The target is large ribosomal subunit protein bL21, from Bacteria candidate phyla.

Target sequence: MFAVVDMKGFQERVSEGQKIRIPRLKEETGAKVVFEQVLLLSKDSAVTVGTPTVAGASVEAKVLEHTRGDKIRVVKQRRRKRYRRVKGHRQEYTEIEIVKIAV

Starting minibinder sequence: GEKKYNGMTDDDIILIARALTKNARKVLKEVKKAKSKKARKKIKKKFKKNFRTLRNILINAFRTSGPESKAEAEELEKLAREVINQ

Folding the sequences together gives this model.
């Protein structure tokens, strides 16, 4: 059983018990989050396609932690006066656990 | 084990492609029956948004799957273009 879910603009295939990293959410660590934008549901070899969403379906997740990704490495020109500062740009993420896919 | 892509088997991909195709055929009939340009445009916009989202998530699975899955995906793309071009 799995679903394709839209999580505030981030779309991903999820299964119950799966841990995934998505773009940073507002909710705190330990919070329960429910995503109602289920675009497709596969259960028992039957696939339901949303129009645009599957009515009555939702995905419950638990926020595990907020993290920042690795710094983007750019090959630096060290001797240039036009200093291109590689700001430590790090994407912000939230790790969630898919607790339940409700129908 | 069997070959999986993004946690989906070839059989999963076939089932998904067939379900999307069935939905696209239903939408095509609805678009052809629409009695106004506004109704047709609304149906197409809703289908287009949903189809593009699902296709984008599934595109790599469709590209790397076996011949049957790929054939189903090609039929789906053809039908989706027909809906959009109404």
């Amino acid at each position: 059983m799995f679903a394709v879910v839209d999580m505030k603009g981030f779309q991903e295939r999820v299964s119950e018990g799966q841990k995934i990293r998505i773009p940073r959410l507002k909710e705190e660590t330990g919070a329960k989050v429910v995503f109602e934008q289920v675009l497709l549901l596969s259960k028992d070899s039957a696939v339901t396609v949303g129009t645009p969403t599957v009515a009555g379906a939702s995905v419950e997740a638990k926020v595990l932690e907020h993290t920042r990704g690795d710094k983007i490495r750019v090959v630096k020109q060290r001797r240039r006066k036009r200093y291109r500062r590689v700001k430590g740009h790090r994407q912000e993420y939230t790790e969630i656990e898919i607790v339940k896919i409700a129908v | 084990g069997e070959k999986k892509y993004n946690g989906m088997t070839d059989d999963d991909i076939i089932l998904i492609a067939r379900a999307l195709t069935k939905n696209a055929r239903k939408v095509l009939k609805e678009v052809k029956k629409a009695k106004s340009k506004k109704a047709r445009k609304k149906i197409k916009k809703k289908f287009k948004k949903n189809f593009r989202t699902l296709r984008n998530i599934l595109i790599n699975a469709f590209r790397t799957s076996g011949p049957e899955s790929k054939a189903e995906a090609e039929e789906l793309e053809k039908l989706a273009r027909e809906v959009i071009n109404q």

All structures and binding effects described here are computed predictions, and none has been measured.

## Step 1: L20I, N23L

The mutations L20I and N23L, both in the binder's first helix, leave predicted binding about the same. Ile20 rests against the target's Val49, as leucine did, while Leu23 exchanges asparagine's contact with Val49 for one with the target's Thr51. Elsewhere, some packing is gained and some lost, and the binder's Lys46 gives up a hydrogen bond to the target's backbone. These trades may simply cancel. The starting design remains the running best.

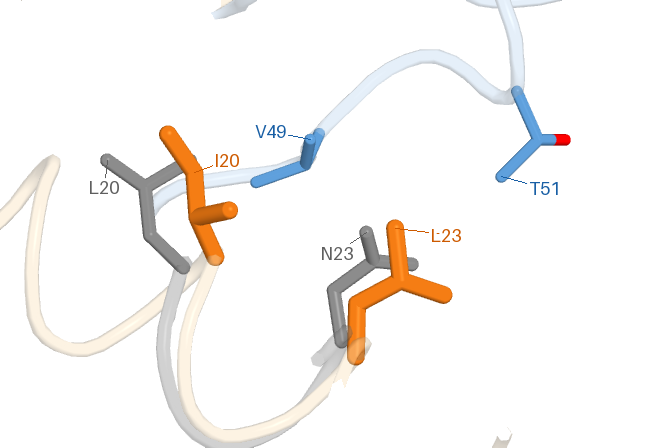
N23L and L20I beside target Val49 and Thr51, with old side chains gray, new ones orange and target residues blue. These views use one predicted model apiece and draw its polar contacts as dashes; a bond that most other predictions lack is treated as absent in the text.

## Step 2: N6H, L15M, A19P

Combining N6H, L15M and A19P is predicted to weaken binding. In the starting binder, the backbone of loop residue Asn6 hydrogen-bonds to target Arg13, while Leu15 and Ala19 in helix 1 touch target Ser45 and Val47, respectively. The variant cannot be placed reliably, so its contacts are unknown. Proline is a reasonable suspect, because it lacks the backbone NH that helps hold a helix together. The mutations are dropped.

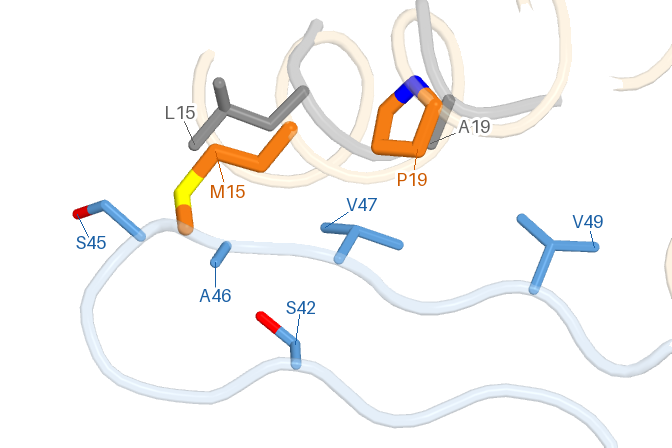
L15M and A19P, overlaid on the earlier pose near target Ser45 and Val47.

## Step 3: L20M, L58F

With L20M and L58F, the modelled interaction gets much stronger. In the binder's second helix, Leu58 had no consistent partner, whereas Phe58 reaches the target's Phe2, Val4 and Leu40. These strand residues form a hydrophobic patch that should suit a broad aromatic ring. Met20 only grazes target Val49, against which leucine had packed. The contacts point toward Phe58, although the two mutations are not tested separately. Both enter the running best.

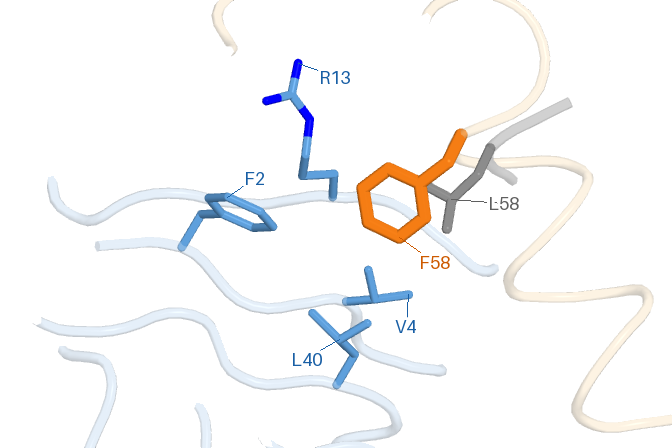
L58F with target Phe2, Val4, Arg13 and Leu40.

## Step 4: L15M, N50V, F58Y

The variant carrying L15M, N50V and F58Y is a poorer predicted binder and is set aside. Met15 still touches target Ser45. Val50, in helix 2, stays against target Pro52 but cannot reproduce asparagine's hydrogen bond to the backbone of target Gly50. Tyr58 retains only Val4 of the target's hydrophobic patch, perhaps because its added hydroxyl is costly to bury among nonpolar side chains.

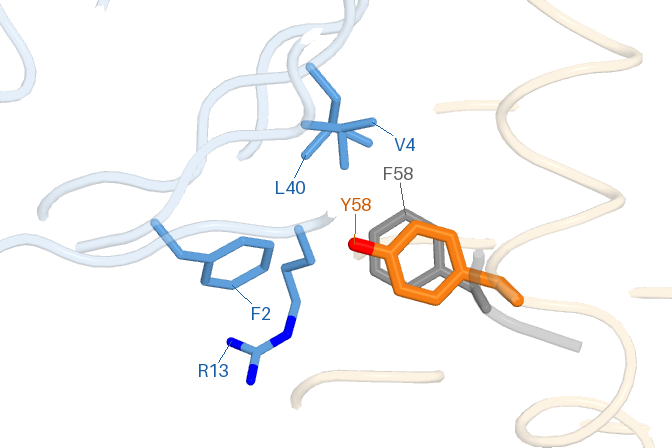
F58Y beside target Phe2, Val4 and Leu40.

## Step 5: M8W, A19I, I57Q

After M8W, A19I and I57Q, predicted binding is much weaker. In the running best, Met8 lies against target Phe2 and Arg13, Ala19 against target Val47, and Ile57 against target Val4 and Glu12. No trustworthy pose emerges for the variant. Tryptophan and isoleucine may be too bulky for their sites, and glutamine puts a polar amide where a hydrocarbon had packed. None is kept.

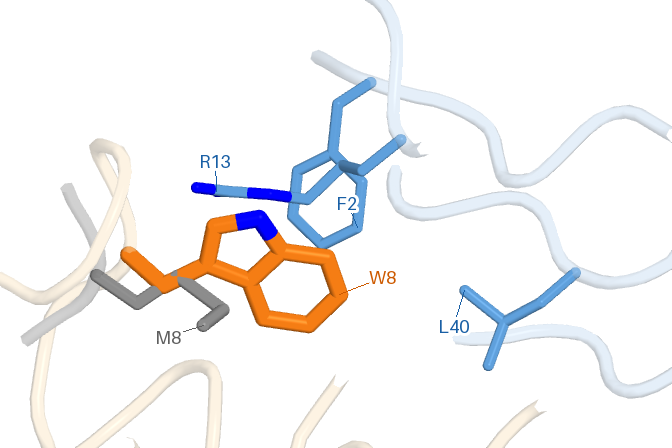
M8W, superimposed on the earlier pose beside target Phe2, Arg13 and Leu40.

## Step 6: T53S, L54Q, F58T

Three mutations in helix 2, T53S, L54Q and F58T, are predicted to weaken binding greatly. Ser53 only brushes target Gln11 and Leu39, where threonine had packed. Gln54 replaces leucine's packing against target Val4, Leu39 and Leu40 with glancing contacts, and Thr58 leaves the hydrophobic patch. The whole binder shifts, plausibly because so much nonpolar surface has gone from one helix face. The running best stands.

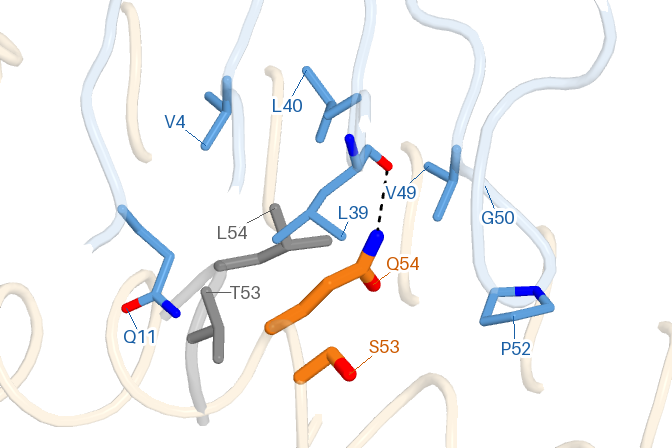
L54Q and T53S near target Val4, Gln11, Leu39 and Leu40.

## Step 7: N23H, N50L, N56R

Replacing three asparagines through N23H, N50L and N56R gives a better predicted binder. His23 keeps the contact with target Val49 and adds Thr51. Leu50 gives up the hydrogen bond to target Gly50 and the contact with Pro52, settling against target Leu39 instead. Arg56, in helix 2, hydrogen-bonds to target Gln11, where the shorter asparagine had no lasting contact. Better nonpolar packing and longer polar reach could both contribute. All three join the running best.

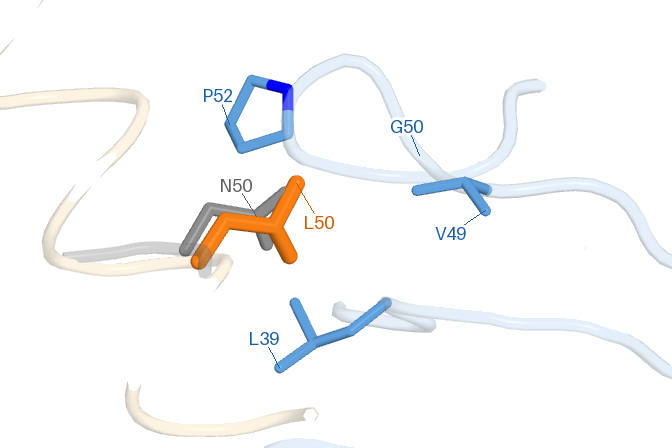
N50L with target Leu39, Gly50 and Pro52.

## Step 8: M20D, L54F, F58I

M20D, L54F and F58I make the modelled interaction much weaker and are discarded. The variant has no dependable pose, so only the old contacts offer clues. The binder's Leu54 and Phe58 share target Val4 and Leu40, and moving the ring from one position to the other may spoil their fit even though both stay hydrophobic. Asp20 also brings a charge near the target's nonpolar Val49.

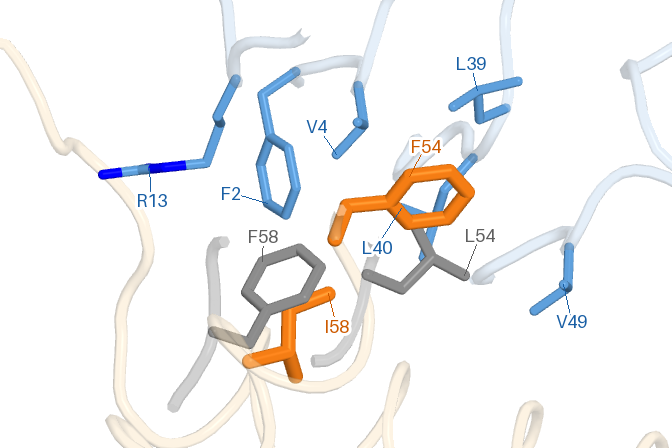
L54F and F58I, laid over the earlier pose near target Phe2, Val4, Leu39 and Leu40.

## Step 9: H23Y, L50W, R56L

With H23Y, L50W and R56L, predicted binding is far weaker. Tyr23 keeps target Thr51 but loses Val49, and Leu56 cannot hydrogen-bond to target Gln11. Trp50 leaves target Leu39 for Val49 and a hydrogen bond to the target's Gly50 backbone, while the binder's Leu54 loses target Leu40. The large ring's new contacts apparently do not make up for the losses, and the running best is unchanged.

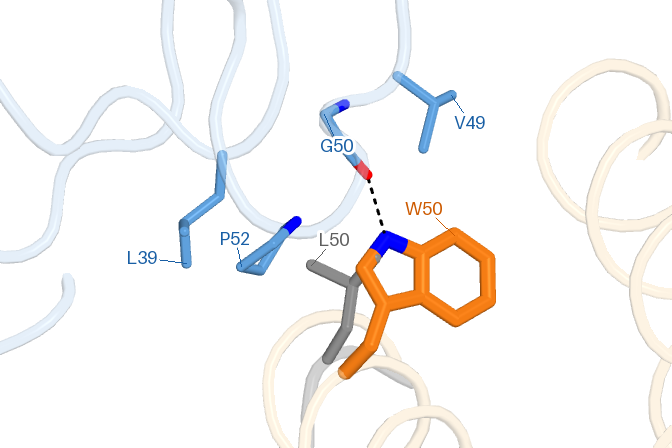
L50W among target Leu39, Val49, Gly50 and Pro52.

## Step 10: L15F, R56Y, F58M

The combination L15F, R56Y and F58M is a much poorer predicted binder. Phe15 touches target Ser45 just as leucine did, but Tyr56 loses the bond to target Gln11 and Met58 finds no stable contact. The binder moves, and its Leu54 comes away from target Val4. Flexible methionine seems an inadequate substitute for a flat ring, though the other mutations may share the blame. All are dropped.

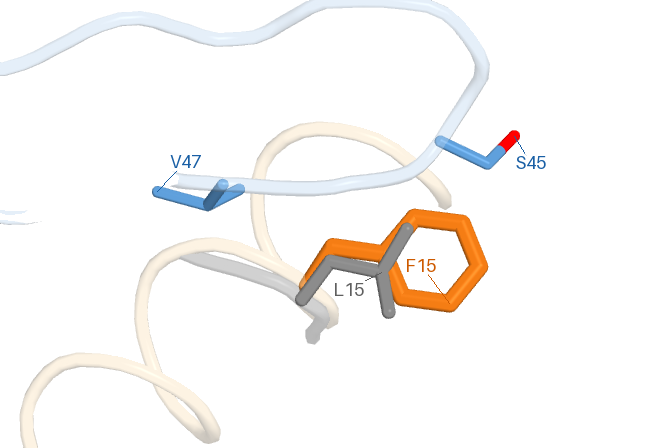
L15F next to target Ser45 and Val47.

## Step 11: M8Y, L15K, L50V

Introducing M8Y, L15K and L50V is predicted to weaken binding. Tyr8 keeps target Phe2 and adds Arg13, but the binder's nearby Asn6 loses its backbone hydrogen bond to that arginine. Lys15 still meets target Ser45. Val50 touches target Pro52 in place of Leu39, as in step 4, which suggests that valine is too short to do leucine's job. The running best stays as it is.

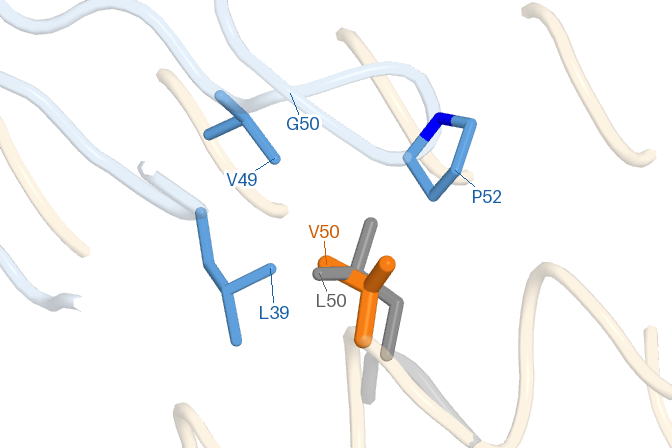
L50V near target Leu39 and Pro52.

## Step 12: L15I, M20L, R56K

L15I, M20L and R56K leave the modelled interaction much weaker. Ile15 keeps target Ser45 and adds Val47, Leu20 sits more fully against target Val49, and Lys56 preserves the hydrogen bond to target Gln11. The only contact lost is between the binder's His23 and target Thr51. The contacts do not explain so large a drop from such conservative mutations, which are not carried forward.

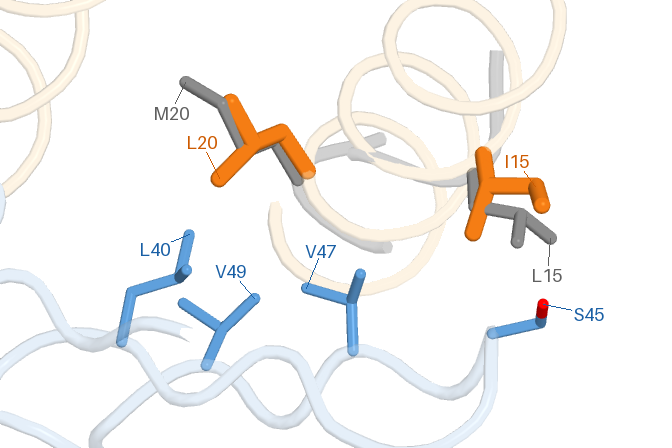
L15I and M20L with target Ser45, Val47 and Val49.

## Step 13: M8S, A19I, T53Y

Together, M8S, A19I and T53Y are predicted to weaken binding sharply. Ser8 trades packing against target Phe2 for hydrogen bonds to target Glu12. Ile19 reaches target Leu40 as well as Val47, and Tyr53 keeps target Leu39 while exchanging Gln11 for Asp6 and Pro52. The binder is repositioned, and its Asn6 leaves target Arg13 for Arg21. The larger side chains may force a less favorable arrangement. The variant is set aside.

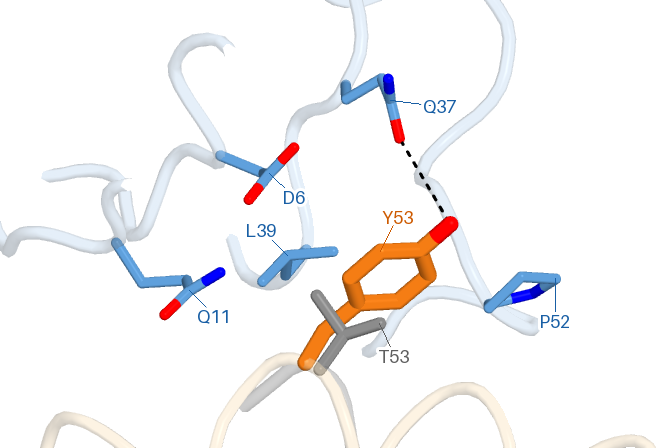
T53Y near target Asp6, Gln11, Leu39 and Pro52, with the old binder laid onto the new pose.

## Step 14: A19V, T53L, F58L

A19V, T53L and F58L yield a far poorer predicted binder. Val19 still meets target Val47, while Leu53 keeps target Leu39 but loses Gln11. Leu58 has no consistent partner, just as in the starting design. The pose changes, and the binder's Asn6 and Arg56 lose their hydrogen bonds to the target. This fits an anchoring role for Phe58 without isolating it. The running best is retained.

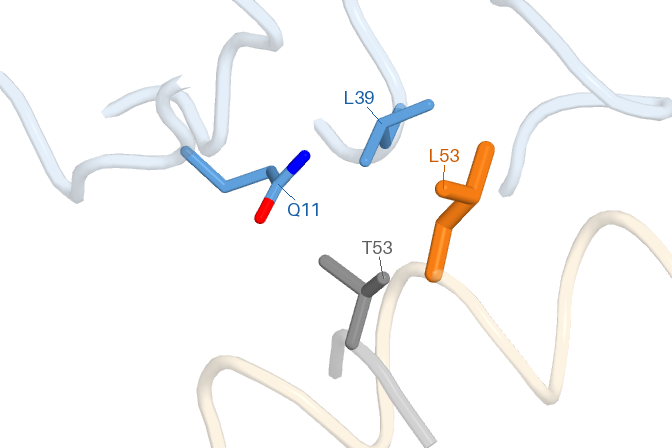
T53L beside target Gln11 and Leu39.

## Step 15: L15Q, I57V, F58Y

With L15Q, I57V and F58Y, predicted binding is much weaker. Gln15 leaves target Ser45 to hydrogen-bond with Ser42, and Val57 keeps target Val4 while swapping Glu12 for Gln11. Tyr58 makes no lasting contact. The binder's Asp12 gains a salt bridge to target Arg13, but its Asn6, Met8 and Leu50 lose their partners. The new polar contacts seem unable to repay the lost packing, and the mutations are discarded.

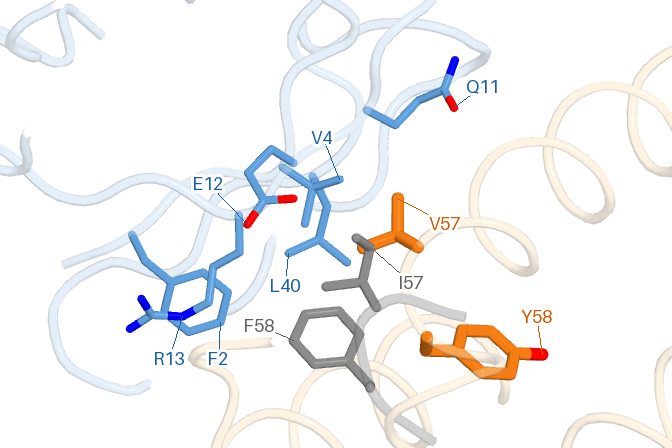
I57V and F58Y with target Phe2, Val4, Gln11, Glu12 and Leu40.

## Step 16: N6W, A19M, I57D

Under N6W, A19M and I57D, the modelled interaction gets far weaker. Previously, Asn6 bonded through its backbone to target Arg13, Ala19 touched target Val47, and Ile57 lay against target Val4 and Glu12. The variant's placement is too uncertain to read. Asp57 could both remove nonpolar packing and repel that glutamate, while the other two mutations add considerable bulk. None is kept.

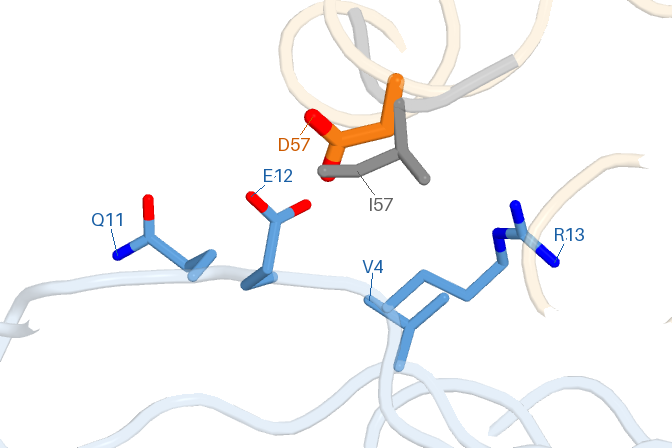
I57D, overlaid on the earlier pose near target Val4, Gln11, Glu12 and Arg13.

## Step 17: M8E, L50Y, R56E

The set M8E, L50Y and R56E is predicted to weaken binding greatly, and no reliable pose is found. It replaces the binder residues that packed against target Phe2 and Leu39 and hydrogen-bonded to target Gln11. Charged Glu8 is probably a poor partner for a nonpolar ring, Tyr50 may be too large, and Glu56 lacks arginine's reach and hydrogen-bond donors. The design from step 7 remains the running best.

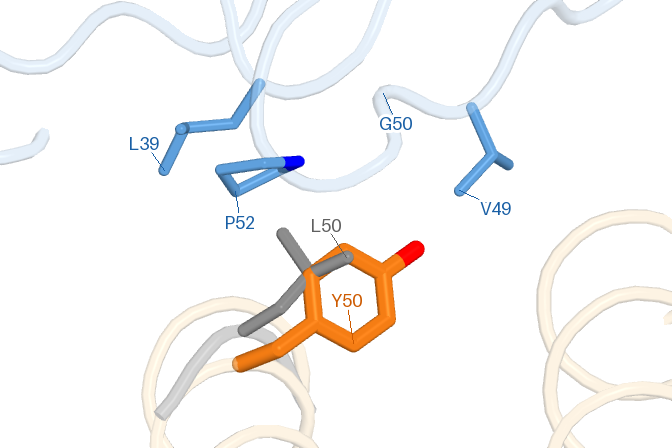
L50Y alongside target Leu39, Val49, Gly50 and Pro52.

## Step 18: I16V, T53I, E82A

After I16V, T53I and E82A, predicted binding is stronger. Val16, in helix 1, keeps target Phe2 and adds Val47 despite being smaller. Ile53 touches target Gln11 and Leu39 as threonine did, and may suit them better because it keeps the branched shape without the hydroxyl. Position 82, in helix 3, has no regular target contact before or after. The binder's Asp12 also gains target Phe2, while its His23 loses target Thr51. No single mutation can be credited, and all three pass into the running best.

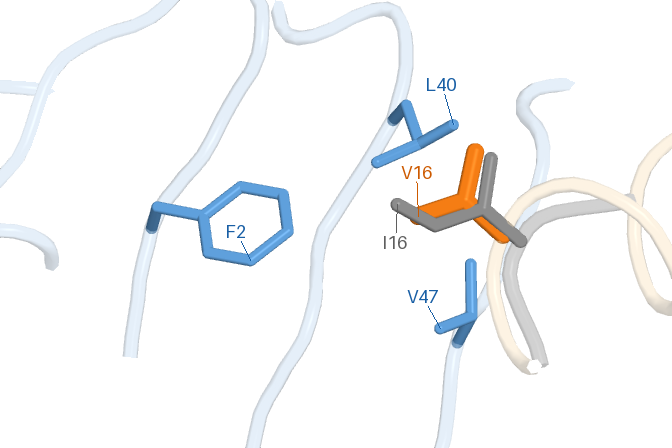
I16V with target Phe2, Leu40 and Val47.

## Step 19: D12N, A19D, L54M

D12N, A19D and L54M produce a much poorer predicted binder. In the running best, Asp12 touches target Phe2, Ala19 touches target Val47, and Leu54 covers target Val4 and Leu40. The variant cannot be positioned with confidence. Placing the charge of Asp19 against a nonpolar valine is a plausible cause, and Met54 may also fit less snugly than leucine. The mutations are dropped.

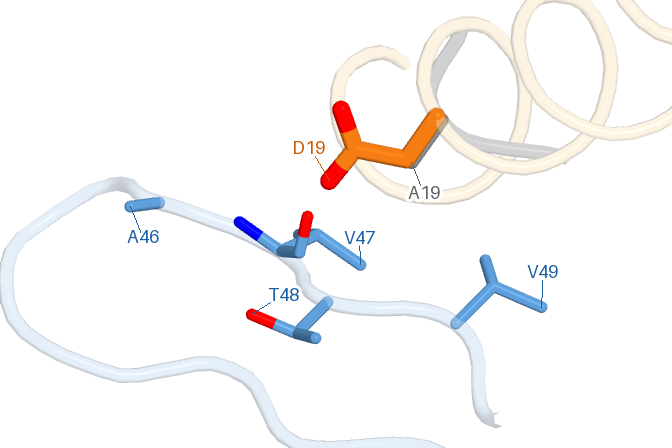
A19D, superimposed on the earlier pose near target Val47 and Val49.

## What the predictions favor

The best design overall comes from step 18 and carries I16V, L20M, N23H, N50L, T53I, N56R, L58F and E82A. Its predicted binding is much stronger than that of the starting design, and its interface is modelled with confidence.

Final sequence: GEKKYNGMTDDDIILVARAMTKHARKVLKEVKKAKSKKARKKIKKKFKKLFRILRRIFINAFRTSGPESKAEAEELEKLARAVINQ

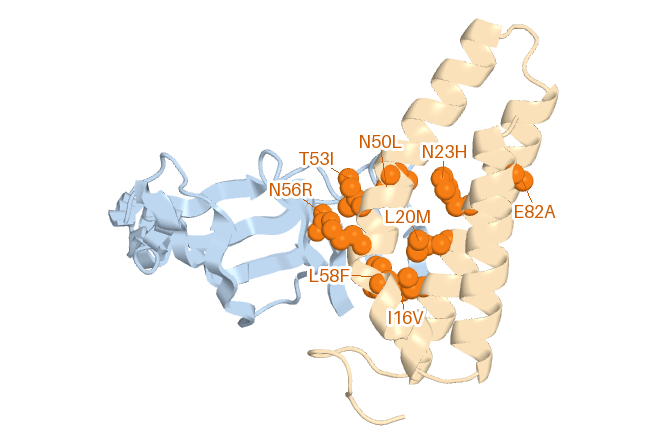
The final complex, with the target pale blue, the binder pale orange and side chains that differ from the start as orange spheres.

Because mutations always came in groups, the preferences at individual positions are inferences. The predictions chiefly favor a closely fitted hydrophobic face on the binder's second helix, laid across the target's strands. Phe58 covers target Phe2, Val4, Arg13 and Leu40, and every variant that replaces it is a poorer predicted binder, even with tyrosine. Beside it, Leu54 and Ile57 share target Val4, while Leu50 and Ile53 share target Leu39. Arg56 adds a hydrogen bond to target Gln11, although the lysine variant shows that keeping this bond is not sufficient.

On the first helix, the predictions favor small nonpolar side chains, Val16 and Ala19, against target Val47, flanked by Leu15 at target Ser45 and His23 at target Val49. In the preceding loop, they favor Met8 against target Phe2 and a backbone positioned so that Tyr5 and Asn6 can hydrogen-bond to target Arg13.

The predictions argue against polar or charged residues at binder positions 54, 57 and 58, large rings at 50, 53 and 54, and proline, charge or extra bulk at 19. They also disfavor gaining polar contacts at the expense of packing against the target's Phe2, Val4, Leu39 and Leu40.